# Designing a minibinder for LptC

The target is the LPS export ABC transporter periplasmic protein LptC from Methylococcus, possibly just one domain of it.

Target sequence: MALGSTWYAQRIKPKEDGEASAEQGTVDYFSINIRRTSLDESGKARNLLVAPVLTHYIDDDRTDLKAPVYTMFSKEDNPPWVVSSEHGTLRPDGTIALEGAVLIQREADRNGRAIRVMTSNAVVDPKRDYAETADHVEVVSDPDFLSGNGAQVHFGDQLKITILSNVRRKHDVR

Starting binder: QITADEILDEYRKDYKLLRVLRYRDKDGNRVTVFILYKKDDPTRRELLVITVTTDPDGEVEIETGQVLRPQ

Predicted starting complex, target first:
């Protein structure tokens, strides 16, 4: 599936005058209030990407997102997974590079506890319902706490997290 | 299935349809782009763009966003 059909902004945008063809970082257009919904086979939302600001750059076909929020809906009766960061980049291969602080969370419900995963600089692959990071990761699901360096996350009705090294668990049996 | 009327219904209050573009992209997806403008804006600087992409397997993606034309 093509990631981001942003070519339309170029076709409807007047040709710019006087703007130098900069070596890099030349802004081609802005979009606001971006909502991208992927539908499953029944026509229900499978995932949703929202960002208040999108900026597209000419020279490398890069698309930057301010404060992106990526929601993955459950086929069961579970709360959605929500991933957010301060900045993001839509890559041509369909992945989303989330930059700065990254929060992955699902609210508590009848079927399970709330889960919060805090890290930075993660890459999300929507086609695989997958994310990874090389940075420090903290996982909180009260009363459990887990941390380590690097993580591979598979989203689903059961979250599967593999922490790559320096695994630490906080247990207080006192 | 999603129709043009269903997609556009949410926006008819404030926007008018300006243009519809249809094409296939480099990956073989079918793309329909609806371009709308605000009813009360004679400059048409703010455009609402709705893009519906159907991949070869029939999976649908809908993207909406507002594009501001620079001066």
């Amino acid at each position: 599936m093509a990631l981001g059909s942003t070519w339309y902004a170029q076709r409807i945008k007047p040709k710019e005058d006087g703007e130098a063809s900069a070596e890099q970082g030349t802004v081609d257009y802005f979009s606001i209030n971006i909502r991208r919904t992927s539908l499953d086979e029944s026509g229900k939302a499978r995932n949703l990407l929202v960002a208040p600001v999108l900026t597209h750059y000419i020279d490398d076909d890069r698309t930057d997102l301010k404060a992106p929020v990526y929601t993955m809906f459950s086929k069961e009766d579970n709360p959605p997974w929500v991933v957010s960061s301060e900045h993001g980049t839509l890559r041509p291969d369909g992945t989303i590079a989330l930059e700065g602080a990254v929060l992955i969370q699902r609210e508590a419900d009848r079927n399970g506890r709330a889960i919060r995963v805090m890290t930075s600089n993660a890459v999300v692959d929507p086609k695989r319902d997958y994310a990874e990071t090389a940075d420090h990761v903290e996982v909180v699901s009260d009363p459990d706490f887990l941390s380590g360096n690097g993580a591979q996350v598979h989203f689903g009705d059961q979250l599967k997290i593999t922490i790559l090294s320096n695994v630490r668990r906080k247990h207080d049996v006192r | 299935q999603i129709t043009a009327d269903e997609i556009l219904d949410e926006y008819r209050k404030d926007y008018k349809l300006l243009r519809v573009l249809r094409y296939r992209d480099k990956d073989g997806n079918r793309v329909t782009v609806f371009i709308l403008y605000k009813k009360d804006d004679p400059t048409r600087r703010e455009l609402l763009v709705i893009t519906v992409t159907t991949d070869p397997d029939g999976e649908v993606e809908i993207e909406t966003g507002q594009v501001l034309r620079p001066q």

All structures and changes in binding described here are computed predictions, not measurements.

## Step 1. Thr51 and Thr64

Binder Thr51, on strand 3, rests against the target's Ser5, while Thr64, on strand 4, forms a backbone hydrogen bond with the target's Arg35. What follows from changing Thr51 to Val and Thr64 to Val?

Prediction: The modelled interaction gets weaker, so the starting design remains the current lead. Val64 keeps the backbone bond, but the binder shifts, Val51 meets the target's Ala2, and binder Glu63 loses its salt bridge to the target's Arg36. Valine resembles threonine in shape but has no hydroxyl, which may matter at either site.

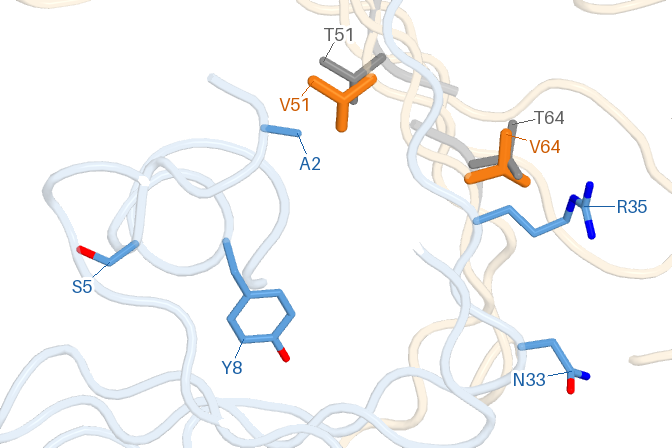
Thr51 to Val and Thr64 to Val near the target's Ala2, Ser5 and Arg35, with old side chains gray, new ones orange and target residues blue. Each close-up shows one of several predicted models, with close polar atoms joined by dashes; the description keeps to bonds found in a majority of the models.

## Step 2. Glu61, Gly65 and Arg69

On strand 4, binder Glu61 touches the target's Met1 and Arg36 and hydrogen-bonds to its Ser38. Gly65 grazes target residues Ile32 to Ile34, and Arg69, in a loop, meets the target's Pro14. How do Glu61 to Tyr, Gly65 to Ala and Arg69 to Ile fare?

Prediction: Binding is predicted to be greatly reduced, and the replacements are dropped. The binder cannot be placed reliably, so no contacts can show which change is responsible.

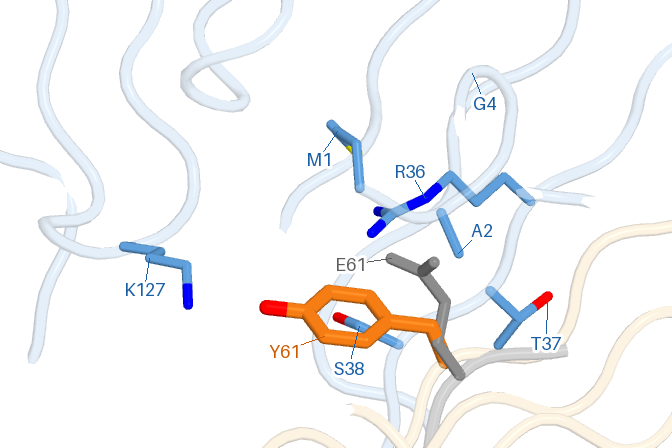
Glu61 to Tyr, with the target's Met1, Arg36 and Ser38.

## Step 3. Leu21 and Glu63

Binder Leu21, on strand 1, lies against the target's Trp7, and Glu63, on strand 4, makes the salt bridge to the target's Arg36. What happens with Leu21 to Met and Glu63 to Gln?

Prediction: The pair is predicted to be tolerated, without displacing the current lead. The binder moves, Met21 finds no lasting contact, and neutral Gln63 still leans on the target's Arg36. The salt bridge appears dispensable.

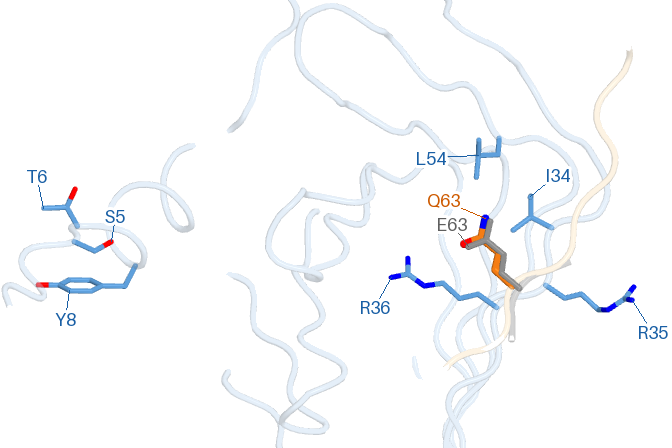
Glu63 to Gln, with the target's Ile34, Arg35 and Arg36.

## Step 4. Val33 and Thr64

Binder Val33, on strand 2, touches Tyr8 in the target's helix, and Thr64 pairs with the backbone of the target's Arg35. What do Val33 to Met and Thr64 to Gly do?

Prediction: This variant scores below the current lead and is set aside. Both contacts survive in a shifted complex, so they do not explain the loss. Glycine may loosen the strand, although Met33 could equally be responsible.

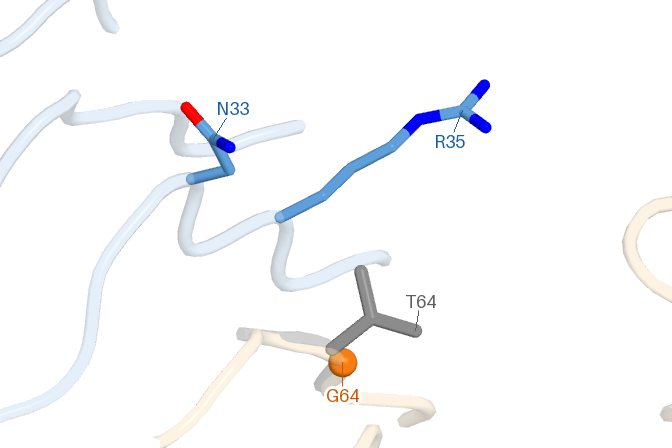
Thr64 to Gly, with the target's Asn33 and Arg35.

## Step 5. Ile62 and Glu63

Binder Ile62, on strand 4, shares a backbone hydrogen bond with the target's Thr37, and Glu63 is salt-bridged to the target's Arg36. How does the interface respond to Ile62 to Met and Glu63 to Tyr?

Prediction: The pair is predicted to be severely damaging and is discarded. No dependable binding arrangement emerges. Since step 3 tolerates losing the charge, the aromatic bulk at 63 or the loss of a strand-favoring isoleucine seems a likelier cause.

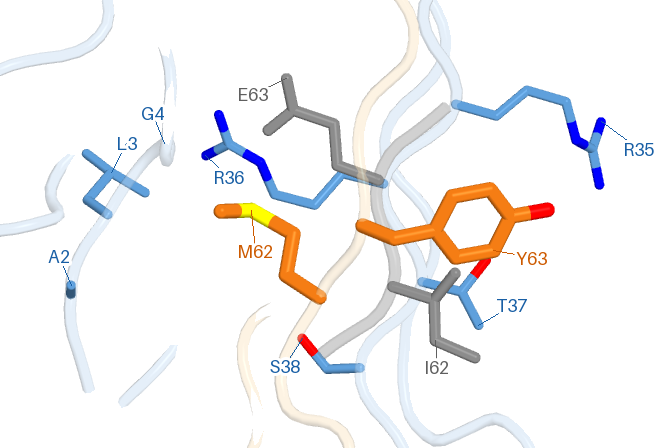
Ile62 to Met and Glu63 to Tyr, laid onto the earlier design's pose beside the target's Arg35, Arg36 and Thr37.

## Step 6. Glu46 and Gln66

Binder Glu46, on strand 3, has no regular target partner. Gln66, on strand 4, contacts the target's Ile32 by packing and backbone pairing, and hydrogen-bonds to its Asn33. What comes of Glu46 to Trp and Gln66 to Glu?

Prediction: Predicted binding is improved, and this becomes the current lead. Trp46 covers the target's Phe30 and Ile32. Glu66 keeps the old contacts and adds a backbone hydrogen bond to the target's Ser31, which binder Val67 now touches too. A large ring plausibly shields this hydrophobic patch from water, though the two contributions are not separated.

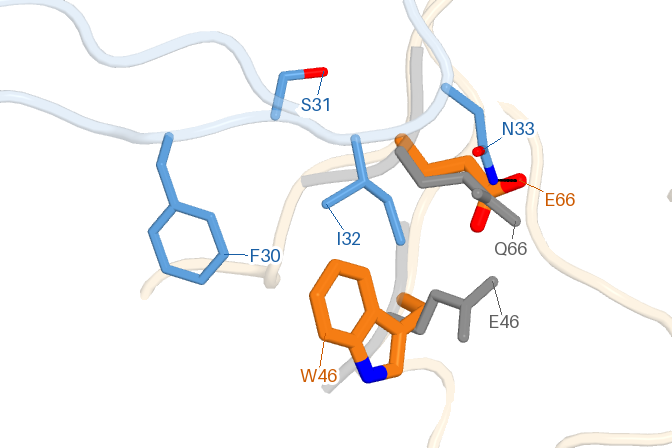
Glu46 to Trp and Gln66 to Glu, with the target's Phe30, Ser31, Ile32 and Asn33.

## Step 7. Ile2, Leu21, Tyr23 and Leu48

Binder Ile2, in a loop, touches the target's Leu39. In the current lead, Leu21 and Tyr23 on strand 1 and Leu48 on strand 3 make no persistent target contact. What is the effect of Ile2 to Val, Leu21 to Arg, Tyr23 to Phe and Leu48 to Phe?

Prediction: The set is predicted to be advantageous, and all four are carried forward. Val2 retains its contact, while the other three still lack steady partners. The binder repositions so that its Ile62 also reaches the target's Leu39, suggesting an indirect gain in hydrophobic packing.

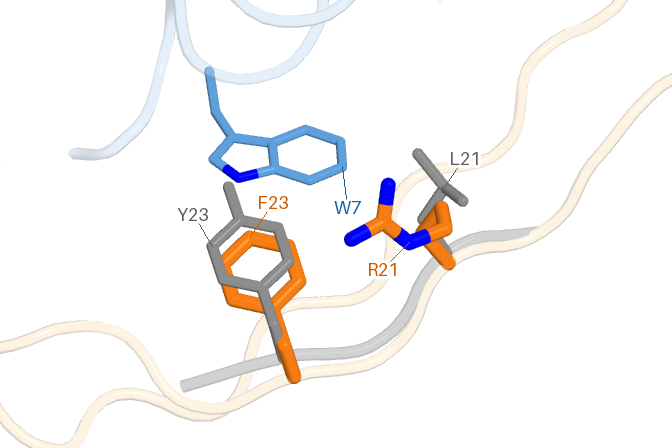
Leu21 to Arg and Tyr23 to Phe near the target's Trp7, with the old binder laid onto the new pose.

## Step 8. Phe23 and Leu47

Binder Phe23 does not consistently reach the target, and Leu47, on strand 3, only brushes Ile12 in the target's helix. Where do Phe23 to Trp and Leu47 to Phe leave the design?

Prediction: The modelled interaction gets weaker, and neither is kept. Yet Trp23 meets the target's Trp7, Phe47 sits against its Ile12, and binder Glu61 hydrogen-bonds to its Ser38. These gains do not explain the result, but the larger rings may push the binder into a less favorable position.

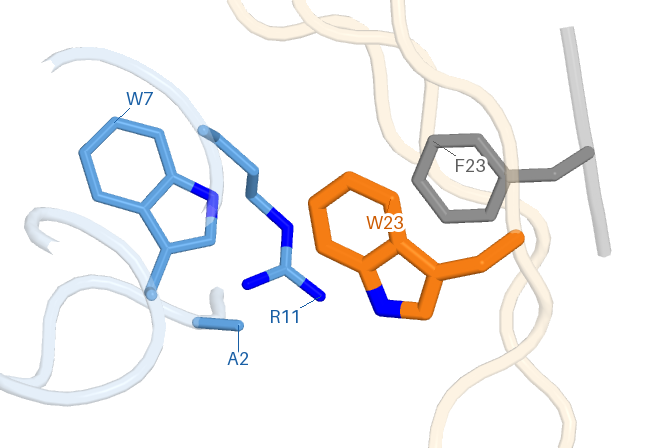
Phe23 to Trp, with the target's Ala2, Trp7 and Arg11.

## Step 9. Pro56, Glu59 and Leu68

Binder Pro56 sits in a loop without a stable target contact. On strand 4, Glu59 skims the target's Arg46, and Leu68 rests on its Phe30. How do Pro56 to Lys, Glu59 to Arg and Leu68 to Pro compare?

Prediction: The variant scores above the current lead and takes its place. Arg59 forms a salt bridge with the target's Glu41, Pro68 keeps the contact with its Phe30, and Lys56 has no steady partner. The new charge pair is a plausible reason, although it is not tested alone.

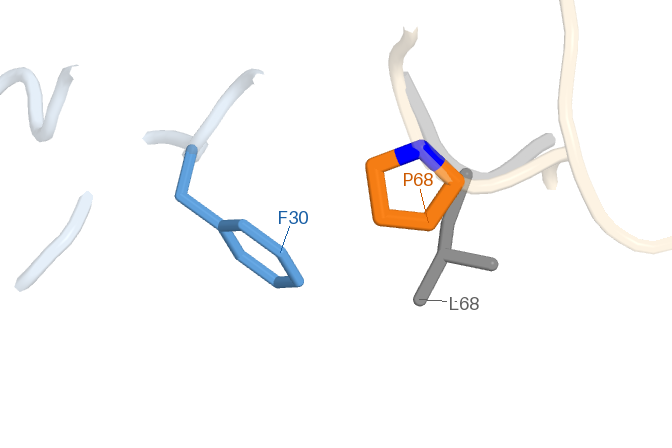
Leu68 to Pro, with the target's Phe30.

## Step 10. Val60 and Glu66

On strand 4, binder Val60 both packs and pairs backbones with the target's Leu39, while Glu66 engages its Ser31, Ile32 and Asn33. What results from Val60 to Phe and Glu66 to Asn?

Prediction: Predicted binding is reduced, so the current lead stands. Phe60 keeps valine's contacts, but Asn66 hydrogen-bonds to the backbone of the target's Ile32 instead of to its Asn33. Binder Glu63 loses its salt bridge and Val67 leaves the target's Ser31, despite new contacts from binder Val49 and Glu61. The ring at 60 may be too bulky, or Asn66 may unsettle the strand.

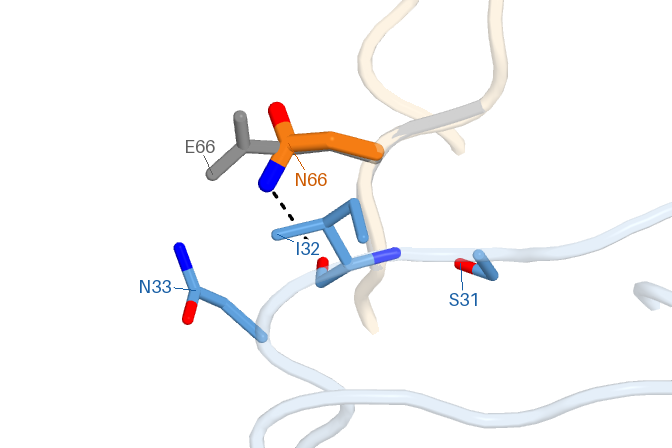
Glu66 to Asn, with the target's Ser31, Ile32 and Asn33.

## Step 11. Asp25, Glu63 and Glu66

Binder Asp25, on strand 1, lacks a lasting target contact. Glu63 bridges to the target's Arg36, and Glu66 hydrogen-bonds to its Asn33. What happens on changing Asp25 to Phe, Glu63 to Leu and Glu66 to Lys?

Prediction: Predicted binding is essentially unchanged, and the current lead stays. Phe25 gains no partner, Leu63 lies against the target's Ile34 and Arg36, and Lys66 keeps its backbone bonds but loses the bond to the target's Asn33. A shift also separates binder Arg21 from the target's like-charged Arg11. Added packing and less repulsion may offset the lost polar contacts.

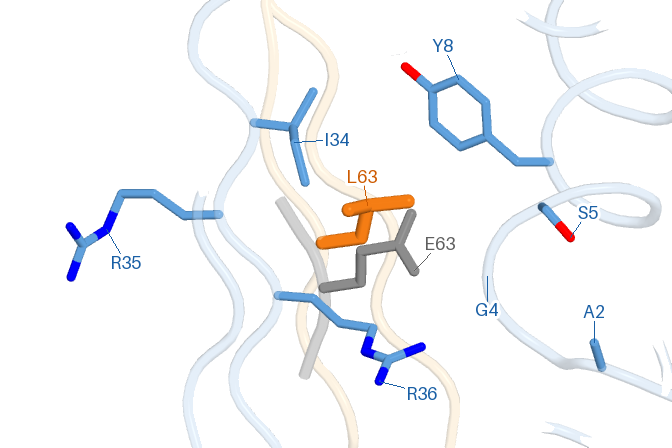
Glu63 to Leu, with the target's Ile34, Arg35 and Arg36.

## Step 12. Ala4, Val20 and Glu66

Binder Ala4, in the helix, and Val20, on strand 1, have no regular target contacts, whereas Glu66 runs alongside the target's Ser31 to Asn33. What do Ala4 to Pro, Val20 to Glu and Glu66 to Gln bring?

Prediction: The variant scores level with the current lead and is not adopted. Pro4 and Glu20 stay unengaged, and Gln66 reproduces glutamate's contacts. As the binder shifts, its Val49 reaches the target's Trp7 and its Arg21 leaves the target's Arg11. The charge at 66 seems unnecessary, which points toward Trp46 as the source of the gain in step 6.

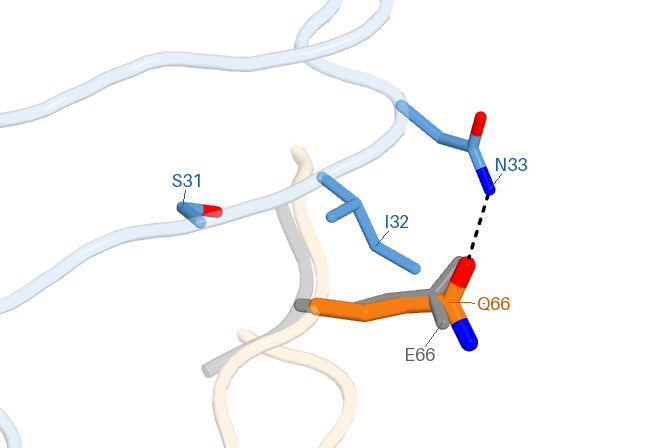
Glu66 to Gln, with the target's Ser31, Ile32 and Asn33.

## Step 13. Arg21, Ile62 and Glu63

Binder Arg21 lies near the target's Arg11, Ile62 contacts its Thr37 and Leu39, and Glu63 pairs with its Arg36. How do Arg21 to Lys, Ile62 to His and Glu63 to Lys fare together?

Prediction: They are predicted to be tolerated, leaving the current lead in place. Lys21 has no steady contact, His62 adds packing against the target's Thr37, and binder Val2 reaches its Gly43. Lys63 still touches the target's Arg36 despite their like charges, so contact along the side chain may count for more than charge.

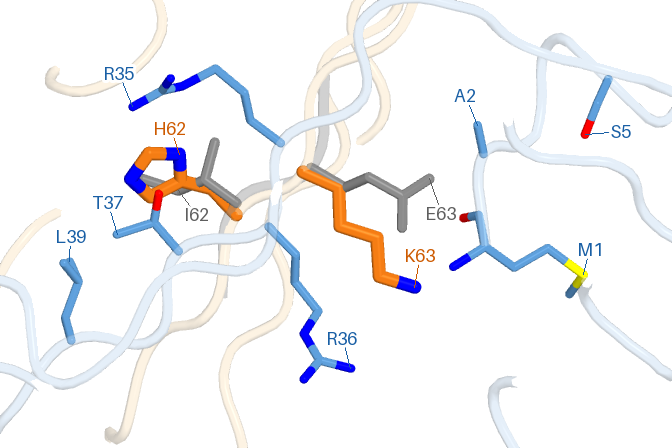
Ile62 to His and Glu63 to Lys, with the target's Arg36, Thr37 and Leu39.

## Step 14. Glu66 and Val67

Binder Glu66 bonds to the target's Ser31, Ile32 and Asn33, and its strand neighbor Val67 touches the target's Tyr8 and Ser31. What follows from Glu66 to Asp and Val67 to Ile?

Prediction: The modelled interaction holds about steady, and the current lead is retained. Both replacements keep their predecessors' contacts, as their similar chemistry would suggest. Binder Glu61 gains a hydrogen bond to the target's Ser38, while Glu63 loses its salt bridge.

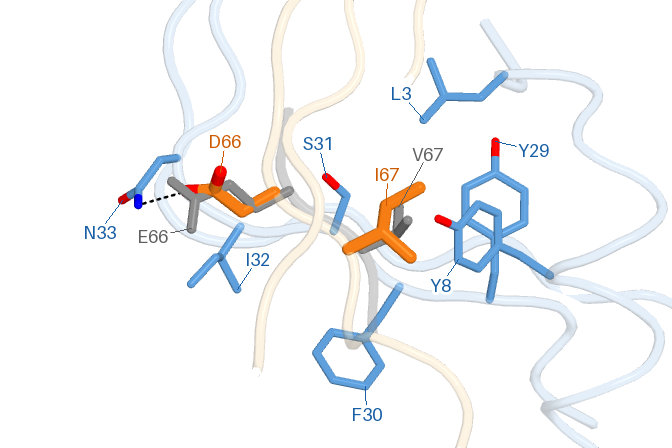
Glu66 to Asp and Val67 to Ile, with the target's Tyr8, Ser31, Ile32 and Asn33.

## Step 15. Phe34 and Glu66

Binder Phe34, on strand 2, makes no sustained target contact, while Glu66 hydrogen-bonds to the target's Asn33. What is the effect of Phe34 to Tyr and Glu66 to Lys?

Prediction: The pair is predicted to be damaging and is dropped. Tyr34 gains no partner, Lys66 gives up that hydrogen bond, and binder Glu61 gains one to the target's Ser38. Because Lys66 is tolerated in step 11, the added hydroxyl at 34 may disturb the binder's own packing, though the other replacements in step 11 could have masked a cost.

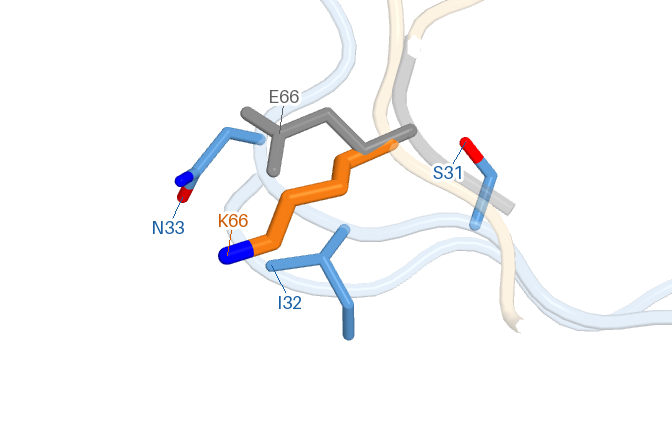
Glu66 to Lys, with the target's Ser31, Ile32 and Asn33.

## Step 16. Phe23, Glu63 and Pro68

Binder Phe23 has no steady target partner, Glu63 bridges to the target's Arg36, and Pro68 rests on its Phe30. What comes of Phe23 to Asp, Glu63 to Gln and Pro68 to Thr?

Prediction: The variant scores far below the current lead and is discarded. Asp23 forms a salt bridge with the target's Arg11, Gln63 hydrogen-bonds to its Tyr8, and Thr68 pairs backbones with its Phe30. The binder moves, gaining further contacts with the target's helix, but Trp46 leaves the target's Phe30, and Val2 and Ile62 leave its Leu39. Losing hydrophobic packing at both ends probably outweighs the additions.

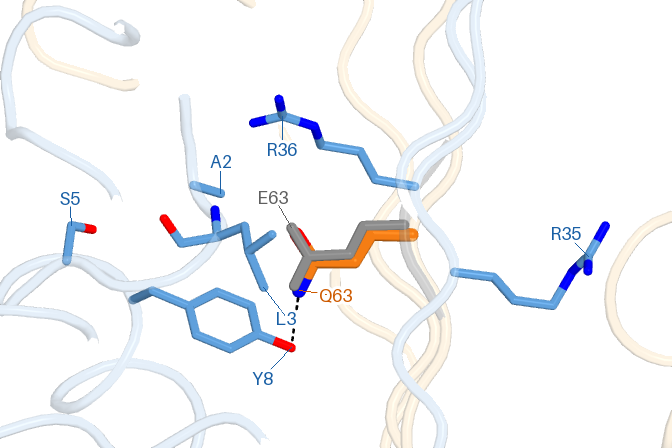
Glu63 to Gln, with the target's Leu3, Tyr8 and Arg36.

## Step 17. Arg19, Asp25, Glu61 and Glu66

Binder Arg19 and Asp25, on strand 1, make no lasting target contacts. Glu61 touches the target's Arg36, and Glu66 lines its Ser31 to Asn33. How do Arg19 to Lys, Asp25 to Asn, Glu61 to Gln and Glu66 to Tyr compare?

Prediction: Predicted binding is about unchanged, so none is carried forward. Lys19 and Asn25 remain unengaged, Gln61 keeps its contact, and a shift brings binder Val49 to the target's Trp7. Tyr66 lies against the target's Asn33 instead of hydrogen-bonding to it. Its backbone bonds persist, which may explain the tolerance.

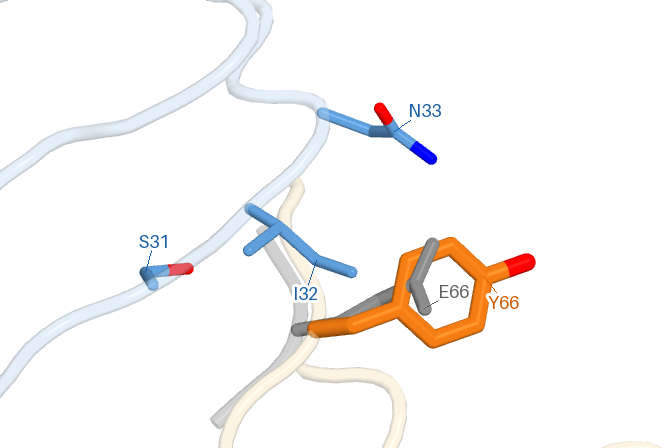
Glu66 to Tyr, with the target's Ser31, Ile32 and Asn33.

## What the predictions favor for LptC

The best design is the one from step 9, which also carries the replacements from steps 6 and 7. It scores far above the start, and its interface is predicted with confidence.

Final binder: QVTADEILDEYRKDYKLLRVRRFRDKDGNRVTVFILYKKDDPTRRWLFVITVTTDKDGRVEIETGEVPRPQ

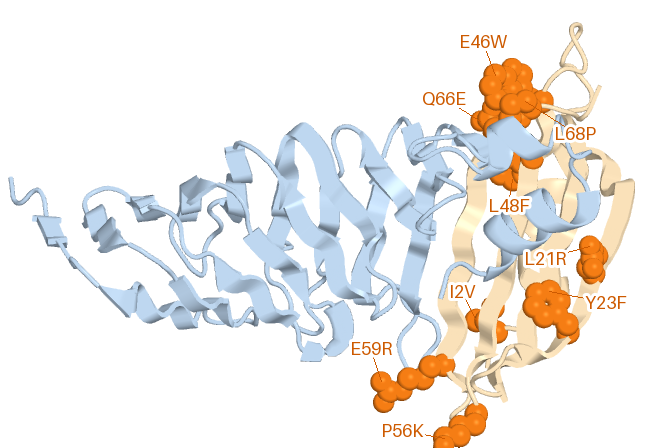
The final complex, with the target pale blue, the binder pale orange and side chains that differ from the start as orange spheres.

The predictions favor an edge strand in which binder positions 60, 62, 64 and 66 pair with the backbone of the target's Leu39, Thr37, Arg35 and Ile32. They also favor hydrophobic cover at both ends. Binder Trp46 and Pro68 meet the target's Phe30, with Trp46 also covering its Ile32, while Val2, Val60 and Ile62 gather around its Leu39. A positive side chain at binder position 59 suits the target's Glu41, and valine or isoleucine at 67 fits its Tyr8 and Ser31.

Binder positions 63 and 66 accept varied side chains, and neither appears to need a negative charge. Threonine is the safer choice at 64, as are phenylalanine at 23 and 34. The predictions discourage combinations that put aromatic rings at 60, 61 or 63, although none was tested alone. Above all, they argue against gaining contacts with the target's helix at the expense of packing around its Phe30 and Leu39.